Client: The target's only tryptophan sits on a strand at this site, among tyrosines and acidic side chains. We have a bacterial SET domain-containing protein and a 78-residue minibinder.

Target: MPFIEQVSVKKSPLHGKGIFSNLLIPADTLILVIKGEYIDGAECERRENEEDNVYIFWNGEDSYIDTNNSDKIKFINHDCKPNCYVDNDDEDNLCLYAIRDIIEDEELTIDYGYDEIYENCNCSSCSNQ

Starting binder: MKLIKDPDDAEELLREFRERGAEIRDVRIDGKDYRAFILPDPDGSPALLVFREEPKPFPRAYLKPFESAEALERFLNQ

This is the structural model for those sequences.
């Protein structure tokens, strides 16, 4: 997997584990391809409701990727001002990209999509305000 | 409850619920905690739009329709 050695899973200062850069990662770098078990919406619904699975990414039309068995991506944390984003590449792989330069030892974060749904957020950006 | 499969559809539905004056309440359904957007049916379609309360990658929206405002209220009063 391209760039997988660019990041490490470590204890996050906020909660649990997180993904941290091992080196400077330039803006727009493809950091990793999000791999896991491909499932449909019915199975996603079943796993979220019956197994309490919180590691499933939306992958397009009735397609989801369950990353529960992943080595790294399942540990990605949320920030309201993230340094990473998720998007498909030209071949419809789901990928993690840098928004900006990410310095060595900085935690990688994405926006989980909390805007207008939740009123309290404990991410690094919100905790420092 | 029915999963809203496309996040763009979920976002549009949430916007519609908010524009129609949906009440926001934290509710417990089948032992799980949700943030609920409650539309009691001023225009004929009572429903809940719910999201799991704890942070998740890409929160999933679930829609729970009701046959009447009375059925919705009974559900909320458990």
């Amino acid at each position: 997997m391209p760039f997988i050695e660019q990041v490490s899973v470590k204890k996050s200062p906020l909660h649990g584990k997180g993904i941290f850069s091992n080196l400077l990662i330039p803006a727009d770098t493809l950091i990793l391809v999000i791999k896991g078990e491909y499932i449909d919406g019915a199975e996603c619904e079943r796993r979220e409701n019956e197994e309490d699975n919180v590691y499933i990414f939306w992958n397009g039309e009735d397609s989801y990727i369950d990353t529960n068995n992943s080595d790294k991506i399942k540990f990605i944390n949320h920030d309201c001002k993230p340094n990473c984003y998720v998007d498909n590449d030209d071949e419809d792989n789901l990928c993690l990209y840098a928004i900006r330069d990410i310095i060595e030892d900085e935690e990688l974060t994405i926006d989980y999509g909390y805007d207008e749904i939740y009123e309290n957020c404990n991410c690094s950006s919100c905790s420092n305000q | 409850m029915k999963l809203i499969k496309d996040p763009d559809d979920a976002e549009e539905l949430l916007r519609e619920f908010r524009e129609r004056g949906a009440e926001i309440r934290d509710v417990r359904i089948d032992g799980k905690d949700y943030r609920a957007f409650i539309l009691p049916d001023p225009d004929g379609s009572p429903a809940l739009l719910v999201f799991r309360e704890e942070p998740k990658p890409f929160p999933r929206a679930y829609l729970k329709p009701f046959e009447s405002a009375e059925a919705l209220e009974r559900f909320l009063n458990q």

Consultant: Every structure here, and every gain, loss or tie, is computed rather than measured. Each round applies its swaps to the binder, always on the best design so far.

Client: Binder loop residue Glu53 grazes the target's Tyr118. What does Glu53→Leu do to the strength of the complex?

Consultant: Nothing notable is predicted, so it is set aside. Leucine finds no lasting partner, and the glutamate probably contributes little here.

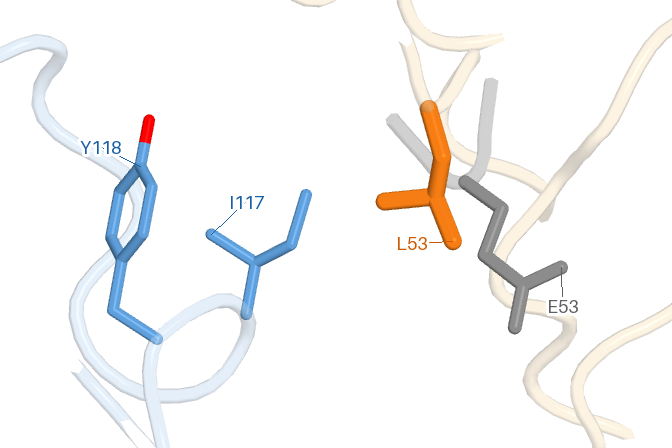
Glu53→Leu near target Ile117 and Tyr118, with the old side chain gray, the new one orange and target residues blue. Dashes in these pictures mark polar contacts in a single prediction; a bond that most other predictions lack is treated as absent in the text.

Client: Next come Asp6→Ile, Pro7→His, Phe37→His and Pro59→Lys. Asp6 and Pro7 lean on target Trp58, and Phe37 skims target Glu116 and Ile117. Pro59 nestles among the target's Tyr112, Tyr114, Ile117 and Tyr118. Is affinity expected to increase?

Consultant: No, a decrease is expected, and no reliable pose emerges. Lysine may suit that greasy cluster poorly, but no swap can be singled out.

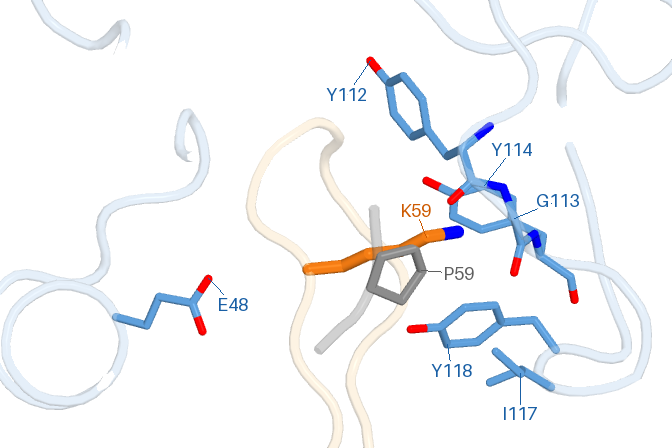
Pro59→Lys, overlaid on the earlier pose, near target Tyr112, Tyr114, Ile117 and Tyr118.

Client: Are Arg35→Trp, Pro55→Asp, Lys56→Val and Phe58→Ile an upgrade? Arg35 bonds to the target's Ile117 backbone and Glu119. The others, in a binder loop, respectively touch target Tyr112 and Tyr114, Val54, and Phe57 and Val86.

Consultant: No, a predicted downgrade, with uncertain placement. Trading a positive charge for a negative one could hurt against this acidic target, as could losing the phenyl ring.

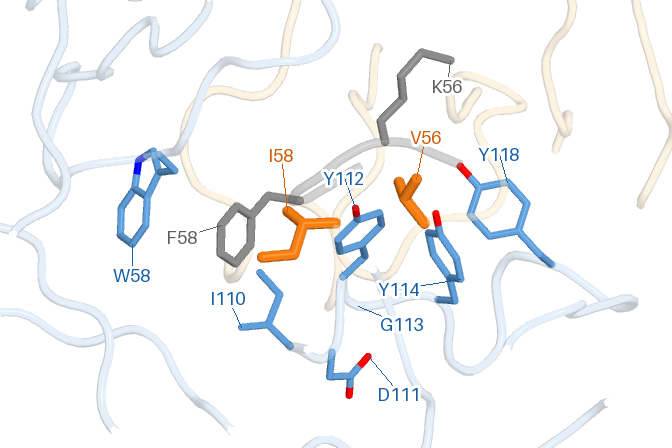
Phe58→Ile and Lys56→Val, overlaid on the earlier pose, near target Trp58, Tyr112 and Tyr114.

Client: Binder Lys5 pairs with target Asp62 and bonds to Tyr64, while Lys56 rests on target Val54. Do Lys5→Thr and Lys56→Glu weaken binding?

Consultant: Yes, in the prediction, which leaves the pose unresolved. Together they make the binder more negative, plausibly inviting repulsion.

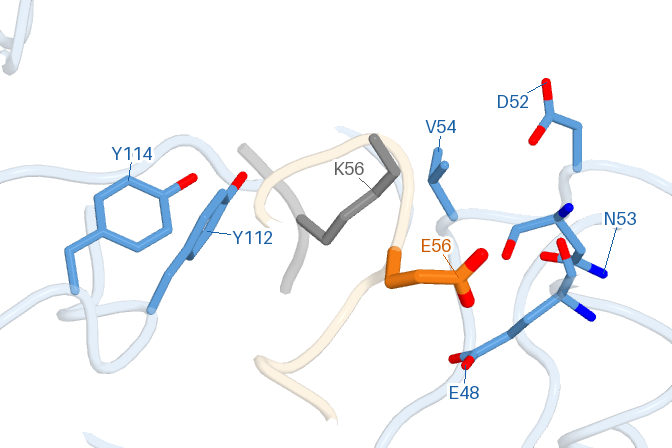
Lys56→Glu, overlaid on the earlier pose, near target Glu48, Asp52 and Val54.

Client: Binder Pro57 lies against target Phe57 and Tyr112. Would Pro57→Ile outcompete the best design so far?

Consultant: Plausibly not; they look evenly matched in prediction, so proline stays. Isoleucine keeps both partners and reaches target Ile110, while binder Arg52 loses its bonds. Either nonpolar side chain seems to fit.

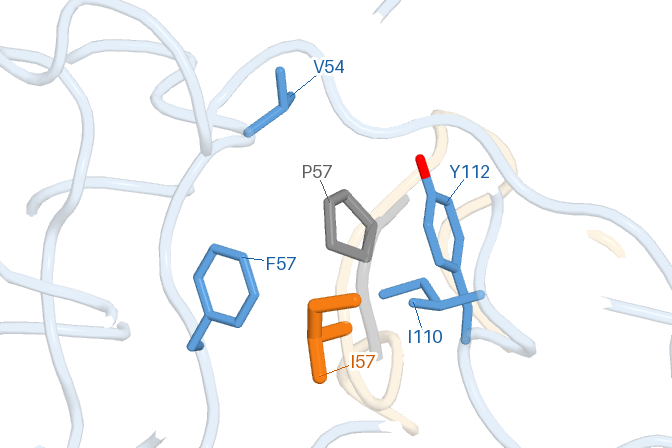
Pro57→Ile beside target Phe57, Ile110 and Tyr112.

Client: Binder Arg52, on a strand, forms a salt bridge with target Asp52 and a backbone hydrogen bond with Tyr118. Lys56 still meets target Val54. What do Arg52→Val and Lys56→Val do to the complex?

Consultant: They are predicted to weaken it, and the pose is doubtful. Valine cannot form that bridge, though removing both positive charges may matter more.

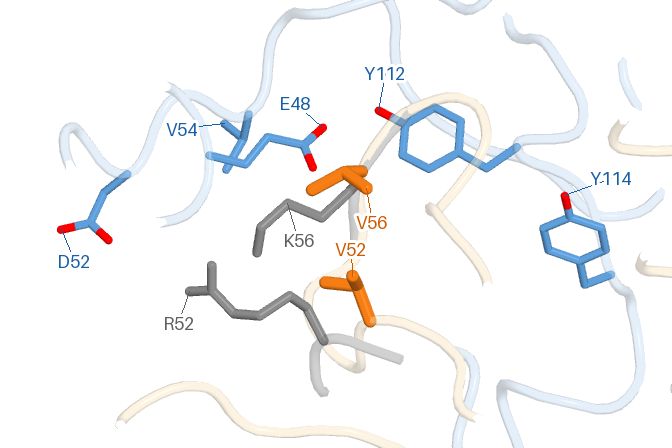
Lys56→Val and Arg52→Val near target Asp52, Val54 and Tyr114.

Client: Binder Tyr62, on another strand, covers Glu45 and hydrogen-bonds to Glu48 on a target helix. Is Tyr62→His expected to raise affinity?

Consultant: No change is expected, and tyrosine remains. Histidine bonds to target Glu45 instead, suggesting that another ring able to donate a hydrogen bond can serve.

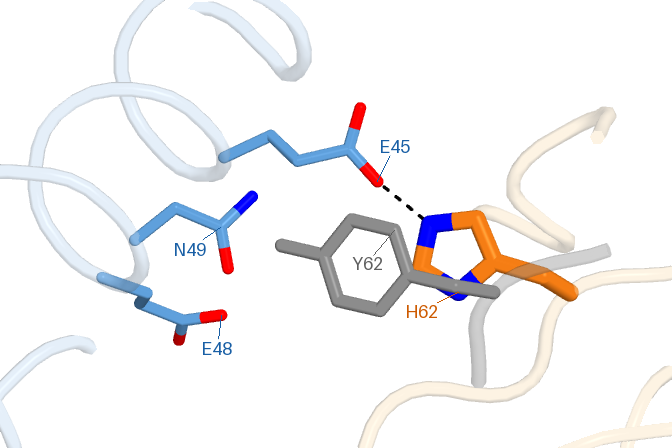
Tyr62→His beside target Glu45, Glu48 and Asn49.

Client: Binder Asp6 touches target Trp58, and Glu12, in the first helix, has no steady partner. Are Asp6→Ser and Glu12→Ala an upgrade?

Consultant: Yes, a predicted upgrade, and both carry forward. Ser6 meets target Glu61, binder Ala10 settles on target Trp58, and binder Lys5 trades its salt bridge for a backbone bond with target Asp62. Shedding acids may ease repulsion, but the credit cannot be divided.

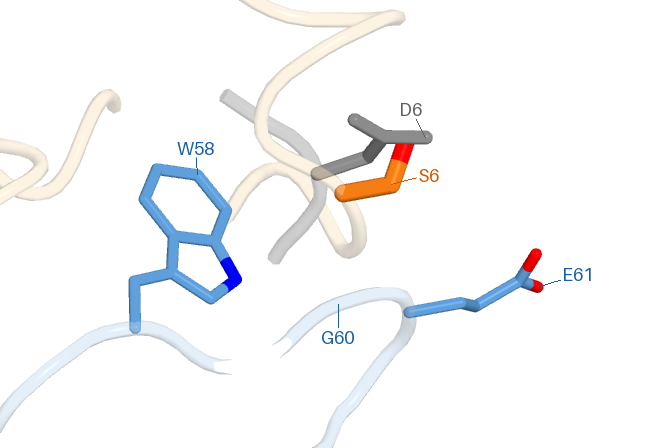
Asp6→Ser near target Trp58, Gly60 and Glu61.

Client: Binder Leu3 sits on target Gly41 and Glu45, and Phe51 on target Tyr114 and Ile117. Do Leu3→Tyr and Phe51→Lys weaken binding?

Consultant: Yes, by prediction, with no trustworthy pose. Tyrosine could crowd the target helix, or lysine could spoil a hydrophobic contact.

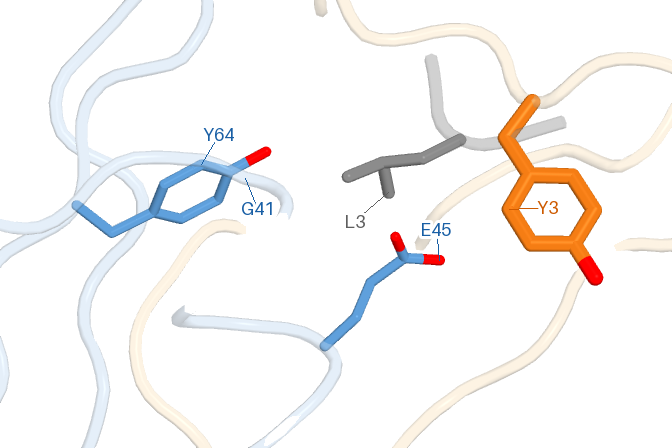
Leu3→Tyr, overlaid on the earlier pose, near target Gly41, Glu45 and Tyr64.

Client: Consider Lys5→Trp, Arg15→Tyr, Phe58→Met and Tyr62→Asn. Lys5 makes backbone bonds with target Trp58 and Asp62, while Arg15 has no regular contact. Phe58 now touches target Trp58, Gly113 and Tyr114, and Tyr62 touches target Glu45. Would this variant win the competition?

Consultant: No, it is predicted to lose badly, and its placement is unclear. Two interface rings and two positive charges go together, obscuring the cause.

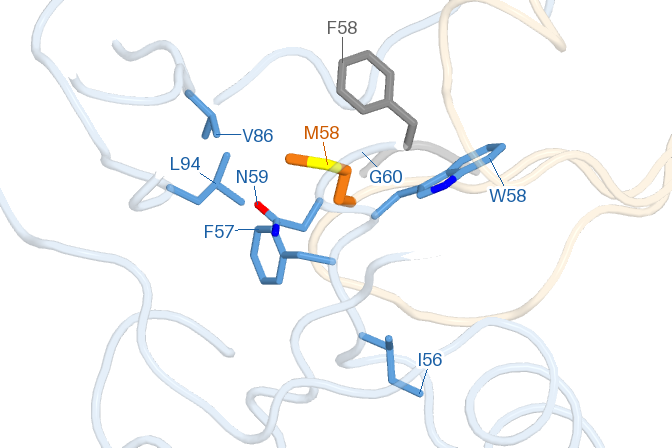
Phe58→Met, overlaid on the earlier pose, near target Phe57, Trp58 and Val86.

Client: Binder Lys56 now bonds to the target's Val54, Lys74, Ile76 and Tyr112, also touching Tyr55 and Phe57. What does Lys56→Pro do to the complex?

Consultant: It is predicted to strengthen it, and is kept. Of those partners, proline retains only Val54, so the contacts don't explain the gain. Its ring may stiffen the loop in a useful shape, which the earlier valine and glutamate could not do as well.

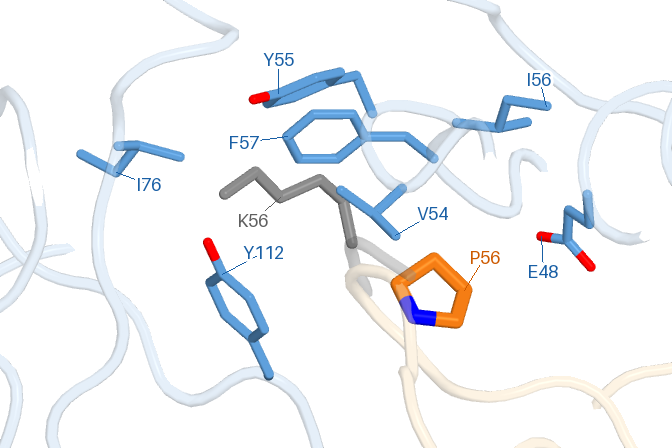
Lys56→Pro near target Val54, Tyr55, Phe57 and Tyr112.

Client: Binder Phe58 now nestles against target Phe57, Trp58, Val86 and Tyr112, with a backbone bond to the last. Is Phe58→Met alone expected to increase affinity?

Consultant: No, a large decrease is expected. Methionine keeps the backbone bond and target Trp58 but loses the other packing. The pocket apparently wants a broad, rigid ring, consistent with the earlier variants carrying isoleucine or methionine.

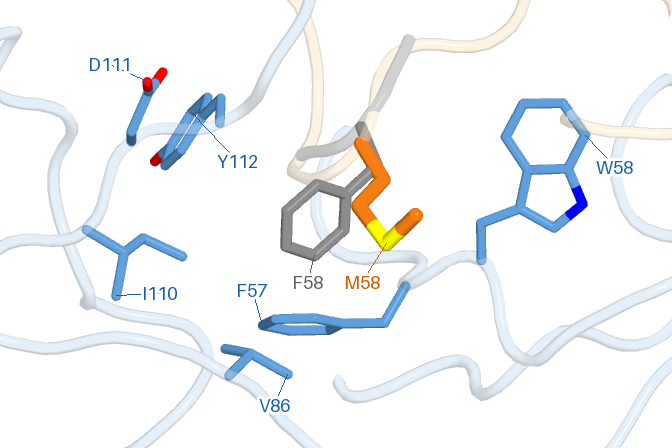
Phe58→Met among target Phe57, Trp58, Val86 and Tyr112.

Client: Glu11, in the binder's first helix, holds no steady contact. Is Glu11→Leu an upgrade?

Consultant: Yes, a predicted upgrade, so it stays. Leucine only brushes target Gly113, Glu116 and Ile117, while binder Leu3 gains packing on target Cys44, Glu45 and Tyr64. Removing an acid near Glu116 may count for more than leucine's light touch.

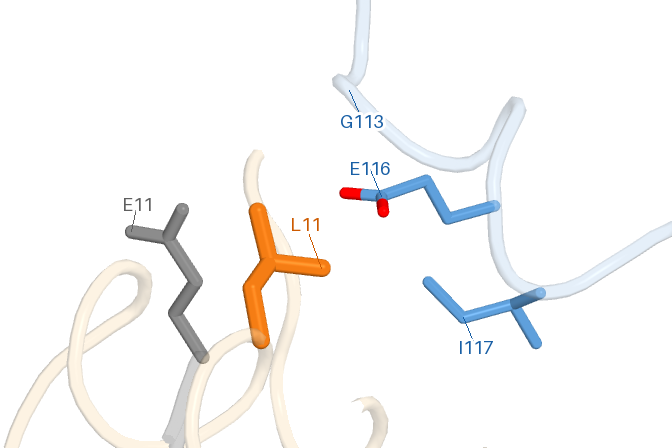
Glu11→Leu, with the old binder overlaid on the new pose, near target Gly113, Glu116 and Ile117.

Client: Now Ile4→Val, Asp30→Asn, Pro59→Val and Lys64→Glu. Ile4 grazes target Tyr64, Pro59 touches target Gly113, and the others lack stable partners. Do they weaken binding?

Consultant: No, they are predicted to strengthen it, and all are adopted. Val4 still grazes Tyr64, and Asn30 and Glu64 stay clear of the target. Val59 touches target Gly113 and Ile117 and forms a backbone bond with Tyr112. Valine has the amide hydrogen that proline lacks, an appealing explanation, though this swap is never isolated.

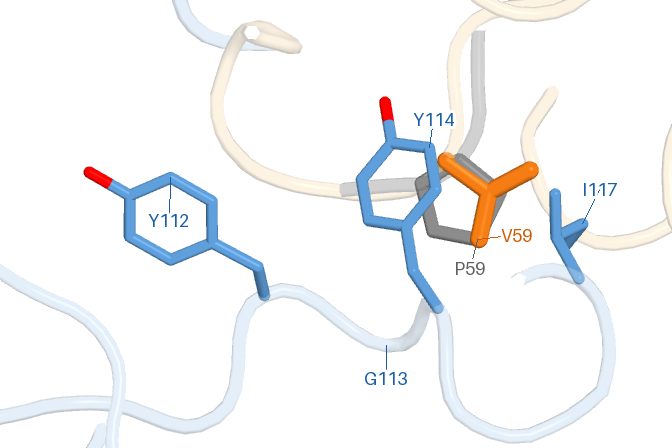
Pro59→Val beside target Tyr112, Gly113, Tyr114 and Ile117.

Client: Leu14, also in the binder's first helix, presses on target Glu116 and Ile117. Would Leu14→Ile outcompete the best design so far?

Consultant: No, the prediction has it losing. Isoleucine keeps only Ile117, and binder Phe51 loses its bond to target Tyr118. Branching nearer the backbone probably shortens its reach and suits the helix less.

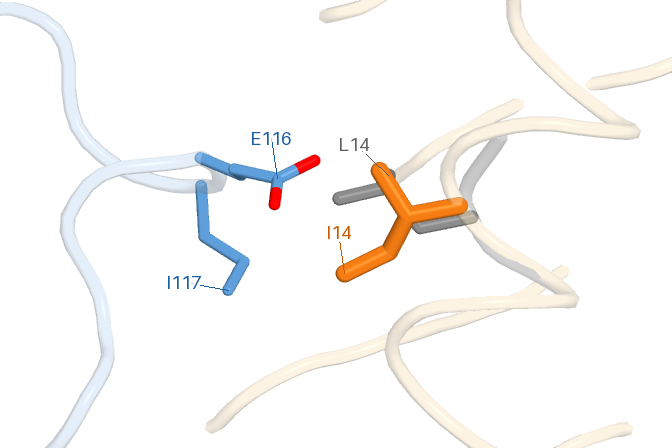
Leu14→Ile beside target Glu116 and Ile117.

Client: Binder Glu53 now has a backbone bond with target Tyr118, and Pro57 still contacts target Phe57 and Tyr112. What do Glu53→Asp and Pro57→Thr do to the complex?

Consultant: They are predicted to weaken it sharply, leaving no dependable pose. Both positions tolerated nonpolar replacements earlier. Threonine's hydroxyl may sit poorly between aromatic rings, but aspartate could contribute too.

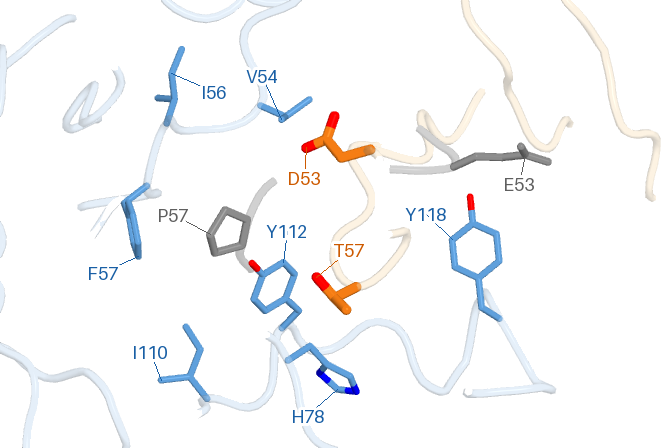
Pro57→Thr and Glu53→Asp, overlaid on the earlier pose, near target Phe57, Tyr112 and Tyr118.

Client: Binder Arg52 bonds to target Asp52 and Tyr118, while Pro56 touches target Val54 and bonds to Tyr114. Are Arg52→His and Pro56→Phe expected to raise affinity?

Consultant: No, a steep drop is expected. Both backbone bonds survive and phenylalanine adds target Glu48, but the arginine's salt bridge disappears and binder Pro57 leaves target Tyr112. Lost charge, a looser loop or both could be responsible.

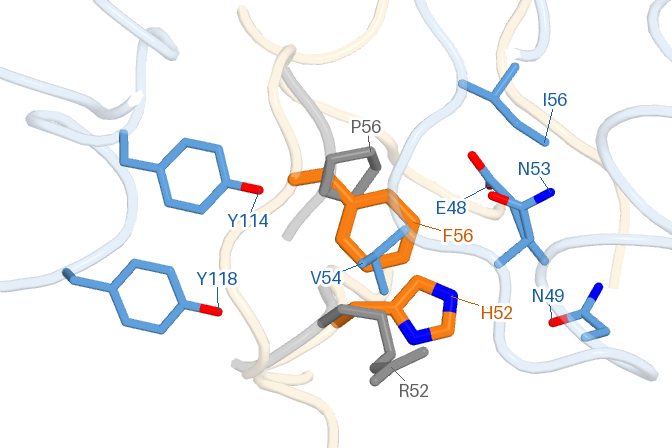
Pro56→Phe and Arg52→His near target Glu48, Val54, Tyr114 and Tyr118.

Client: Binder Tyr62 lies across target Glu45 and Glu48, hydrogen-bonding to the latter. Is Tyr62→Glu an upgrade?

Consultant: No, a major predicted downgrade. Glutamate abandons both for a bond to target Asn49. Unlike histidine, it brings a negative charge to those acids, and they probably repel it.

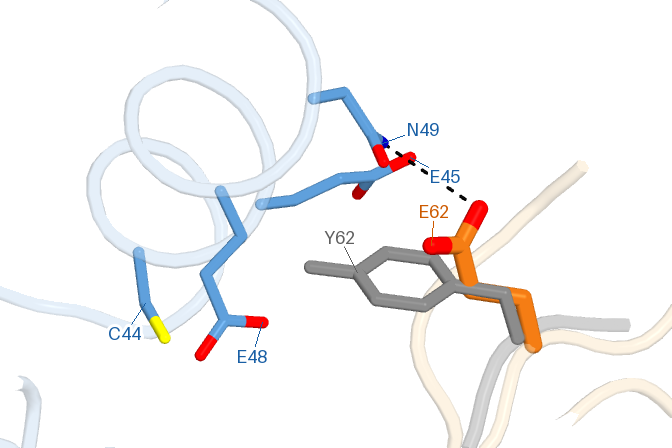
Tyr62→Glu near target Glu45, Glu48 and Asn49.

Client: Which design comes out best?

Consultant: The one carrying Ile4→Val, Asp6→Ser, Glu11→Leu, Glu12→Ala, Asp30→Asn, Pro56 in place of Lys56, Pro59→Val and Lys64→Glu. It is predicted to bind far better than the start, with a confidently modelled interface.

Final binder: MKLVKSPDDALALLREFRERGAEIRDVRINGKDYRAFILPDPDGSPALLVFREEPPPFVRAYLEPFESAEALERFLNQ

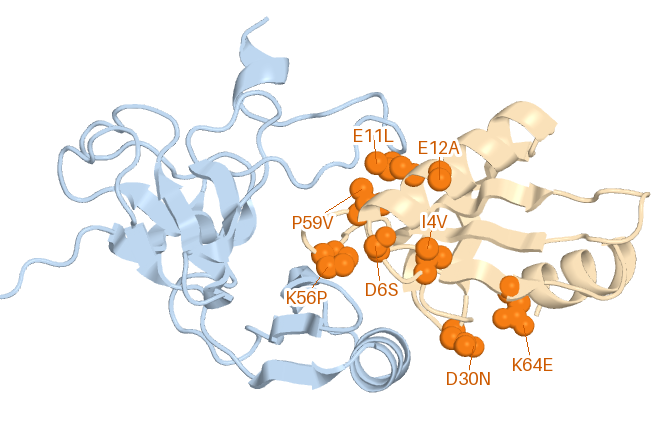
The final complex, with the target pale blue, the binder pale orange and side chains that differ from the start as orange spheres.

Client: So what does this target want?

Consultant: The predictions favor a firm, nonpolar binder loop. That means proline at 56, proline or isoleucine at 57, and above all phenylalanine at 58, against target Phe57, Val86 and Ile110. The backbones of binder 58 and 59 pair with target Tyr112, with valine at 59 in the best design.

They also favor leucines at binder 11 and 14 facing the target's Glu116 and Ile117 stretch, and tyrosine or histidine at 62 against its acidic helix. Binder Leu3 and Phe51 supply packing, and Arg52 and Arg60 pair with target Asp52 and Glu48, though none of these is tested alone.

They disfavor methionine at binder 58, isoleucine at 14, and acids facing the target's own, most clearly at 62.